# Nanobody replacements against a Flavobacteriaceae HTH_3 regulator

The target is an HTH_3 family transcriptional regulator from Flavobacteriaceae, possibly one domain of the full protein. Its site is mostly helical, with acidic side chains interspersed among hydrophobic ones. All structures and binding outcomes here are computed, not measured.

Target sequence: MGKFDKSSDVATDMIFKFIKDRMKEKQITQFELAEMIGINESTLIRNFKKETAMPLATYLKICGALELRPYLIPAEADKNYMQRMFFN

Starting nanobody: QVQLQESGGGLVQPGGSLRLSCAASGSISDMNILGWYRQDPGKGRELVALILKVGTTYYAGSVKGRFTISRDNAKNTVYLEMSSLKPEDTAVYYCNAIKRIGEHVREDFWGQGTQVTVSS

Here is the predicted structure of the unmutated complex.
């Protein structure tokens, strides 16, 4: 088990929960999301269950379909950095 | 078995508008997803717009803000309002309906397509 495996696993769970909450907010089912992004529903289900790794391209398409803008924020970021990232 | 028939295609100048209609031979109220796809000769079919059972719509980036998908369940008809048409919108447009009939079973219904040509 690599140095970052546990934190990656936890972060993935947090991201998937956010995505599923966003799907509920927009009333989009997994079946519908799969069609919007052009993949088989069974593939998406396995990705969400972490039975197979979700490709980065799939994650980005999900974000686009759900009108989410994924940003990377440095861990040392402060309030001013956050304002520049979200309000520019 | 549901049959879909598109109409409303034709030749239009750039900047023009067209309304496509898709008449279904049966109820569309139970369809999970209704949509429009388009295809250039020799290329793959691409998504244009979807309307979900709950009314949520989704558009390809290239048409967002210019095209509007809608449905009329009483008339069993799906529409695509196209405005500000560009030459790159030239394609055969296909109506699609998808019904989930089981956990891993779905039915896809496709129309025959209608040609849209945007040219001066």
């Amino acid at each position: 088990m690599g140095k970052f495996d546990k934190s990656s696993d936890v972060a993935t769970d947090m991201i998937f929960k956010f995505i599923k909450d966003r799907m509920k907010e927009k009333q989009i089912t997994q079946f519908e999301l799969a069609e919007m992004i052009g993949i088989n529903e069974s593939t998406l289900i396995r990705n969400f269950k972490k039975e197979t790794a979700m490709p980065l391209a799939t994650y980005l398409k999900i974000c686009g379909a759900l009108e989410l803008r994924p940003y990377l924020i440095p861990a040392e970021a402060d309030k001013n950095y956050m304002q520049r990232m979200f309000f520019n | 078995q549901v049959q879909l028939q598109e109409s409303g295609g034709g030749l239009v100048q750039p900047g023009g508008s067209l309304r496509l209609s898709c008449a279904a031979s049966g109820s569309i109220s139970d369809m999970n997803i209704l949509g429009w796809y388009r295809q250039d000769p020799g290329k793959g079919r691409e998504l244009v717009a979807l309307i979900l059972k709950v009314g949520t719509t989704y558009y390809a980036g290239s048409v967002k803000g210019r095209f509007t998908i809608s449905r009329d369940n009483a008339k069993n008809t799906v529409y695509l309002e196209m405005s500000s048409l560009k030459p790159e919108d030239t394609a055969v447009y296909y109506c699609n309906a998808i019904k989930r009939i089981g956990e891993h079973v779905r039915e896809d219904f496709w129309g025959q397509g209608t040609q849209v040509t945007v040219s001066s």

Numbering runs sequentially along each chain and follows no antibody scheme. On the target, helices supply K26, F31, E32, E35, M36, E41, S42, I45 and A65, while loops supply Q27, I28 and E67. The nanobody's CDR1 and CDR3 gather around F31 and E35, CDR2 covers E32 and M36, and framework Y37 and K64 reach E35 and E67, respectively. Each variant is built on, and compared with, the baseline: the best design so far.

## I33L/L50V

This pair of replacements is predicted to impair binding. In the baseline, CDR1's I33 lies against target F31, E32 and E35, and CDR2's L50 against M36. The variant cannot be placed reliably. Valine may be too short to reach M36, but either replacement could be responsible.

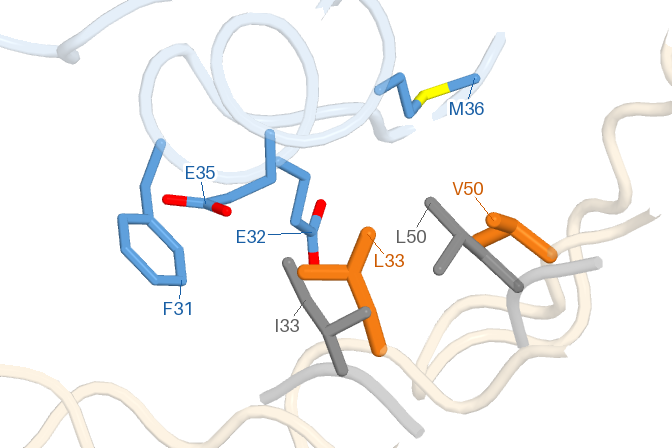
I33L/L50V near target F31, E32, E35 and M36, with old side chains in gray, new ones in orange and target residues in blue. Only one of the repeated predictions is pictured each time, with dashes for its possible hydrogen bonds; the discussion ignores those that don't recur across predictions.

## I33F/Y58I

Combining I33F with Y58I gives a large predicted loss. It puts a bulky ring where I33 meets target F31, E32 and E35, and removes the CDR2 ring lying across M36 and A65. No dependable pose emerges, so crowding and lost coverage are both possible.

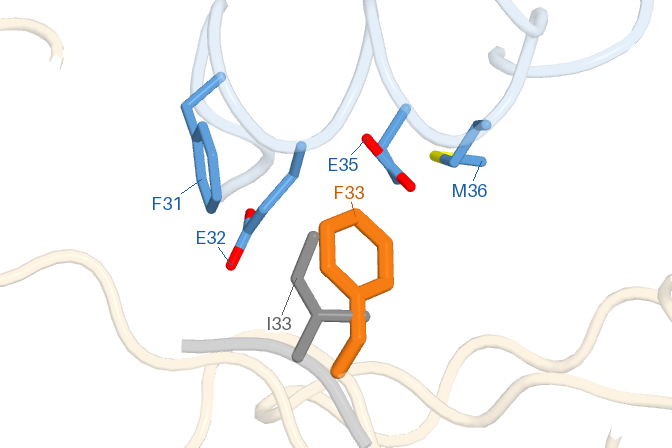
I33F beside target F31, E32, E35 and M36.

## L52H

L52H underperforms badly in silico. CDR2's L52 rests against target E32, and with histidine the complex has no trustworthy arrangement. A rigid ring may fit poorly here, even one that can hydrogen bond.

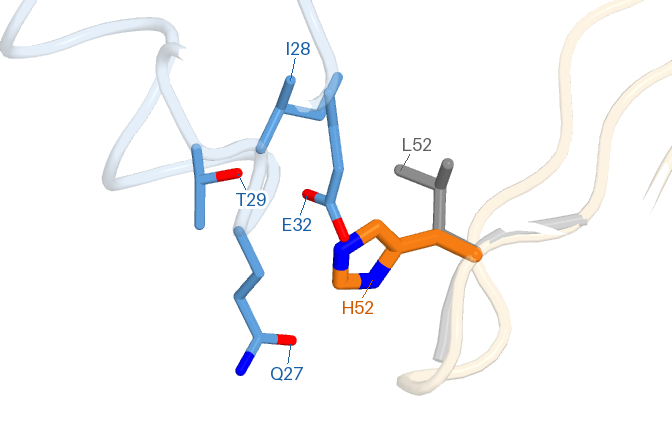
L52H laid onto the earlier design's pose, with target Q27, I28, T29 and E32.

## Y58F/G102N

The predicted effect of Y58F/G102N is positive, and this variant becomes the baseline. F58 keeps the tyrosine's contacts with target M36 and A65, suggesting that this nonpolar patch has no need of the hydroxyl. In CDR3, N102 grazes target E41 where glycine made no lasting contact, and neighboring E103 now meets I45. The credit cannot be divided between the two replacements.

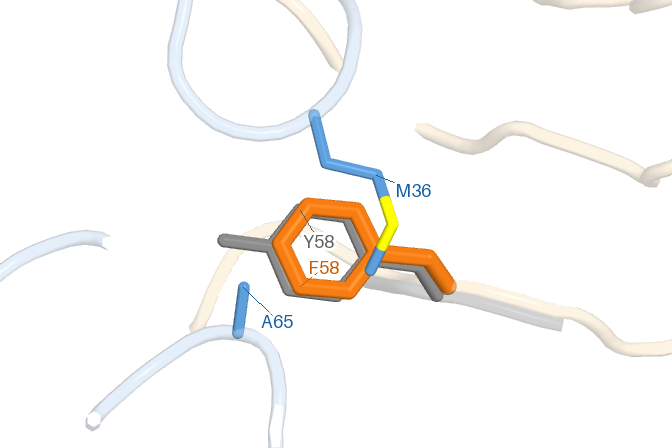
Y58F against target M36 and A65.

## N32Y/R106K

With N32Y/R106K, predicted binding is essentially unchanged, and the baseline stays. CDR1's N32 touches target F31, whereas tyrosine finds no consistent partner. In CDR3, lysine preserves R106's contact with F31 and its salt bridge to E35, so either cation seems serviceable. The binder gains a backbone hydrogen bond between its K53 and target E32, but loses the bond from Y37 to E35.

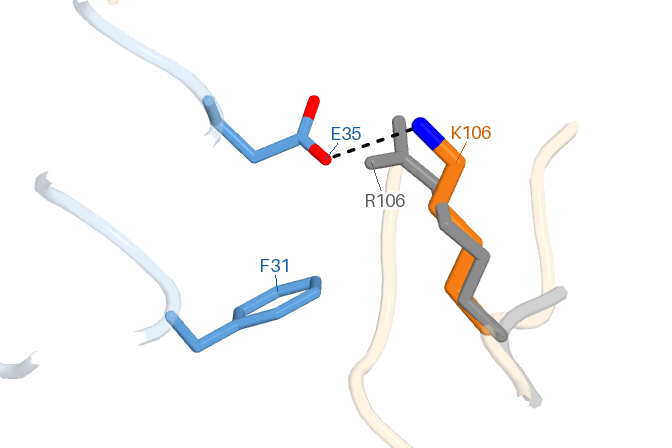
R106K with target F31 and E35.

## L52V

The predicted effect of L52V is neutral, and it is not carried forward. Valine touches target E32 just as leucine does, so the shorter side chain appears sufficient in this baseline.

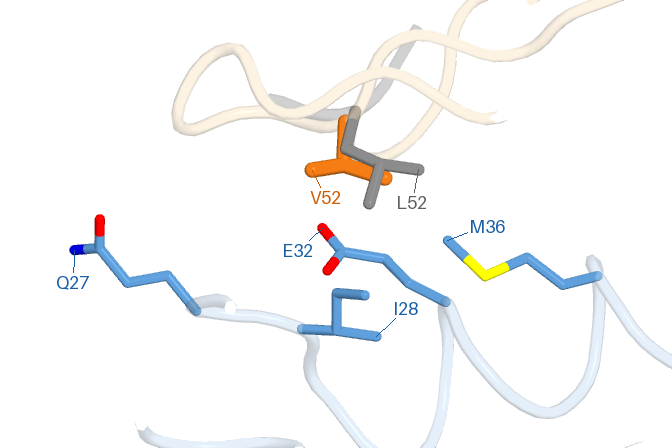
L52V among target Q27, I28, E32 and M36.

## N32L

N32L produces a large predicted loss. Asparagine contacts target F31, and leucine might seem a natural partner for that ring, yet the variant has no reliable placement. Since tyrosine is tolerated here alongside R106K, hydrophobicity or size alone is an unconvincing explanation, and the contacts offer no better one.

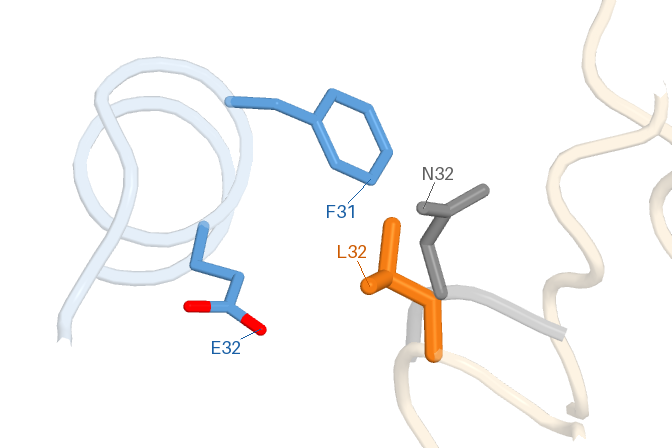
N32L next to target F31 and E32.

## H104E/R106S

These two CDR3 replacements are predicted to impair binding. H104 only brushes target S42, and glutamate holds no contact. S106 still touches F31 but cannot form the arginine's salt bridge to E35. Binder N32 and I33 also lose F31, and E103 loses I45. Removing a cation and adding an anion probably suits this acidic surface poorly, though their effects are not separated.

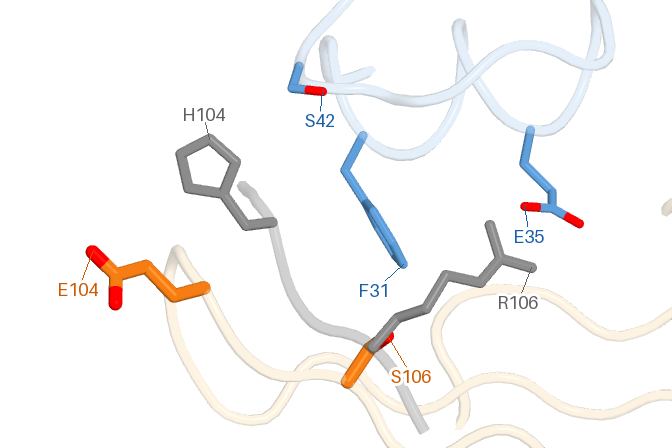
R106S and H104E with target F31, E35 and S42.

## I33L/V54P

I33L/V54P outperforms the baseline in silico and takes its place. L33 keeps target F31 and E35 but releases E32, and CDR2's P54 gives up valine's faint contact with Q27. Around them, binder L47 and L52 pick up M36 and K53 hydrogen bonds to the Q27 backbone, while R106 leaves F31.

Proline may stiffen CDR2 in a useful shape, although neither replacement is tested alone. Leucine is evidently acceptable at 33 here, which casts suspicion on L50V in the first variant.

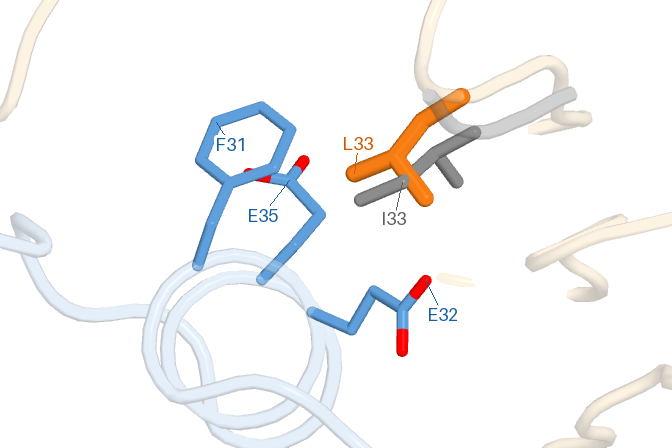
I33L beside target F31, E32 and E35.

## F58S/R100K

The predicted effect of F58S/R100K is strongly negative. In the baseline, F58 covers target M36 and A65, while CDR3's R100 lies against F31 and forms a salt bridge with E41. The variant yields no credible pose. Lysine retains the charge whereas serine discards the whole ring, making F58S the likelier culprit, though this pair cannot establish that.

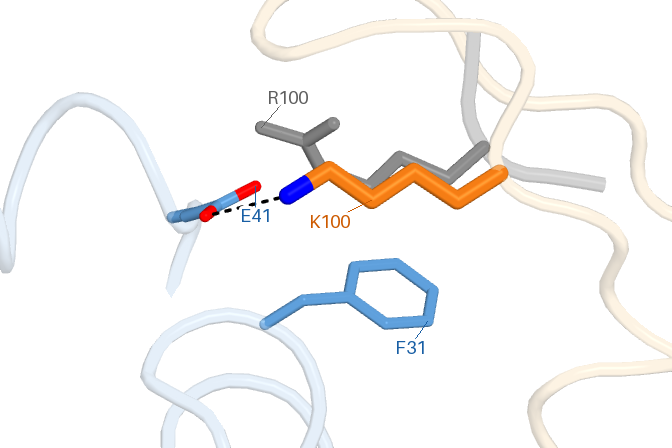
R100K near target F31 and E41.

## L52V revisited

On the baseline containing I33L/V54P, L52V gives a large predicted loss. Leucine now touches both target E32 and M36, and valine reaches only E32. Neighboring binder K53 loses its hydrogen bond to the Q27 backbone and a salt bridge to E32. Regained contacts, L33 with E32 and R106 with F31, apparently do not compensate. A replacement that is harmless in one background can be costly in another.

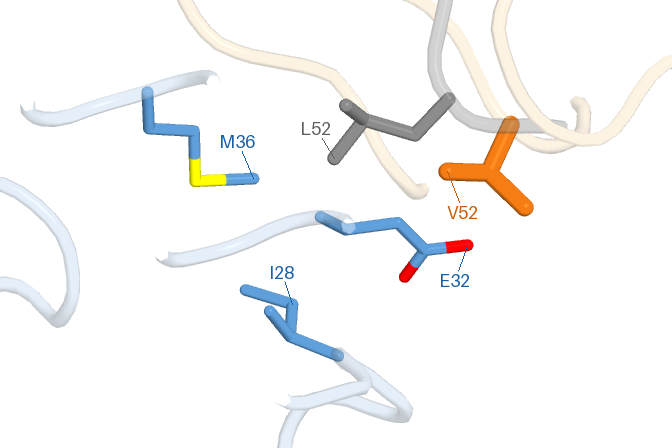
L52V with target I28, E32 and M36.

## L52N

L52N is predicted to improve binding and becomes the baseline. Asparagine still rests against target E32, and now hydrogen bonds to both E32 and the Q27 backbone. Binder T56 adds a hydrogen bond to the K26 backbone, P54 settles against Q27, and L33 regains E32.

As with valine, position 52 loses M36 and K53 loses both polar interactions; binder L47 also leaves M36. The difference is plausibly that a compact amide supplies hydrogen bonds of its own, which valine cannot make and histidine may be the wrong shape to make.

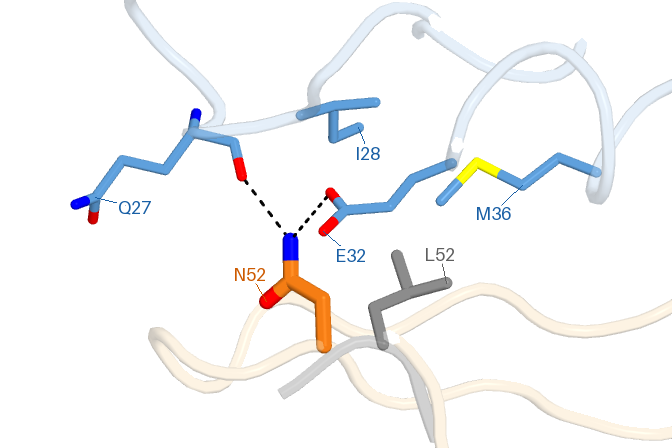
L52N among target Q27, I28, E32 and M36.

## F58R

F58R is predicted to impair binding severely. Arginine keeps phenylalanine's contact with target M36 and hydrogen bonds to the A65 backbone, but it no longer lies against A65 and brings positive charge close to target K26. Binder L50 loses M36 too. Repulsion and poorer nonpolar coverage probably outweigh the new bond, so a cation is not welcome everywhere on this acidic site.

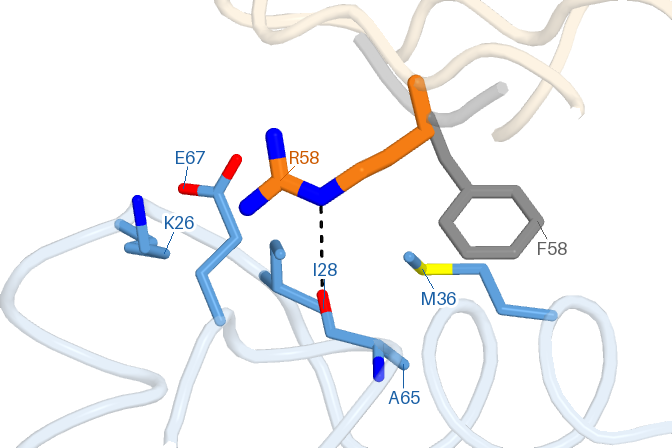
F58R with target K26, I28, M36, A65 and E67.

## R100L

R100L underperforms the baseline in silico. Arginine lies along target F31 and E41 and pairs with the E41 carboxylate, whereas leucine keeps only F31. Binder L47 regains M36, but N32 loses F31, Y37 its hydrogen bond to E35, and E103 its contact with I45. The salt bridge may help hold CDR3 in place, a job a hydrocarbon cannot do.

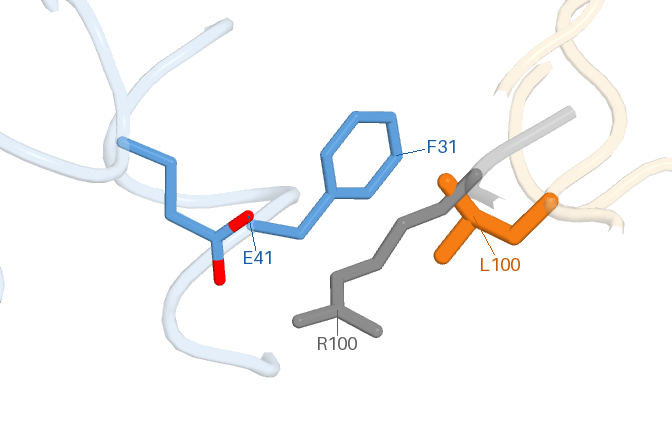
R100L beside target F31 and E41.

## R100N/E103D

Shortening both CDR3 side chains with R100N/E103D brings a predicted loss. N100 has no salt bridge to target E41 and only skims F31, and D103 lacks the glutamate's contact with I45. Again, binder N32 loses F31 while L47 gains M36. The pattern fits a need for length and charge at 100, though E103D may contribute.

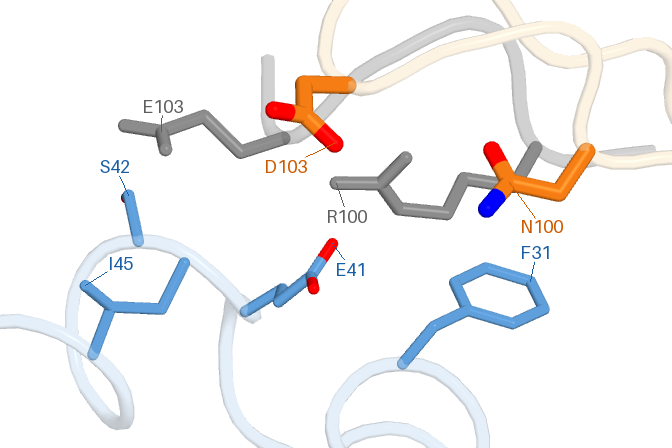
R100N/E103D with target F31, E41, S42 and I45.

## F58G

For F58G, the predicted effect is strongly negative. Without the ring, position 58 loses target A65 and scarcely reaches M36, and the binder's E103 also comes away from I45. Glycine introduces no charge, so the result suggests that covering this patch matters in itself.

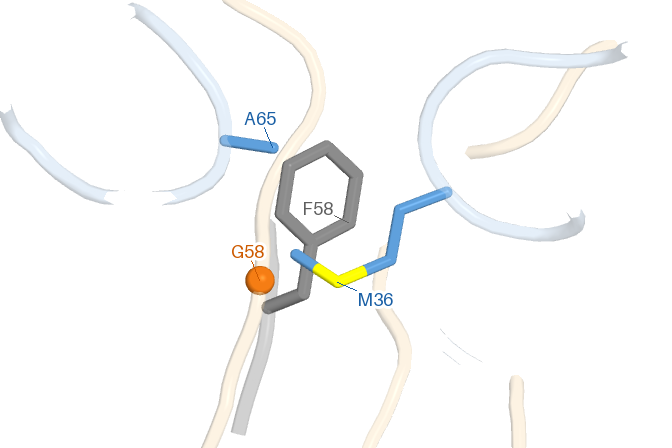
F58G near target M36 and A65.

## The resulting design

The best design carries I33L/L52N/V54P/Y58F/G102N. It far outperforms the starting nanobody in silico, and its interface is modelled with confidence.

Final sequence: QVQLQESGGGLVQPGGSLRLSCAASGSISDMNLLGWYRQDPGKGRELVALINKPGTTFYAGSVKGRFTISRDNAKNTVYLEMSSLKPEDTAVYYCNAIKRINEHVREDFWGQGTQVTVSS

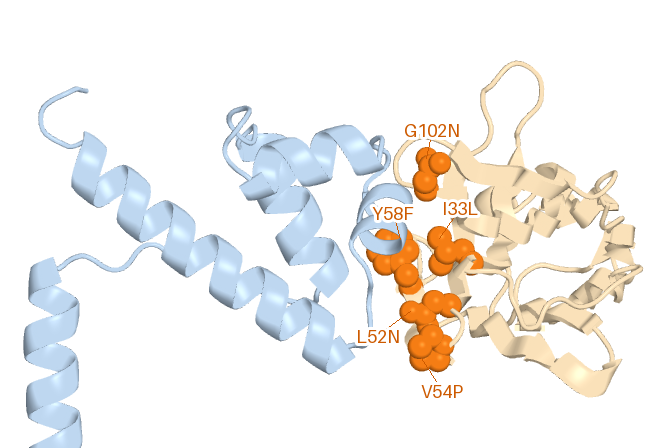
The whole final complex, with the target in pale blue, the binder in pale orange and side chains that differ from the start as orange spheres.

## What this target wants

The predictions favor an aromatic ring at binder position 58 over target M36 and A65, with L50 also meeting M36. At 52 they favor a compact amide that can hydrogen bond to target E32 and the Q27 backbone, while binder P54 and T56 engage the adjoining K26 to I28 stretch.

Around target F31, they favor long cationic side chains that combine nonpolar contact with a salt bridge: arginine at 100 for E41, and arginine or perhaps lysine at 106 for E35. Aliphatic residues at 33 and 98 and N32 complete this region. Framework Y37 and K64 keep their polar links to target E35 and E67, though neither is varied.

The predictions argue against shrinking position 58 or giving it a positive charge near target K26, against removing the CDR3 cations, and against leucine at 32 or histidine at 52. Valine at 52 is also risky, since its predicted effect depends on the surrounding residues.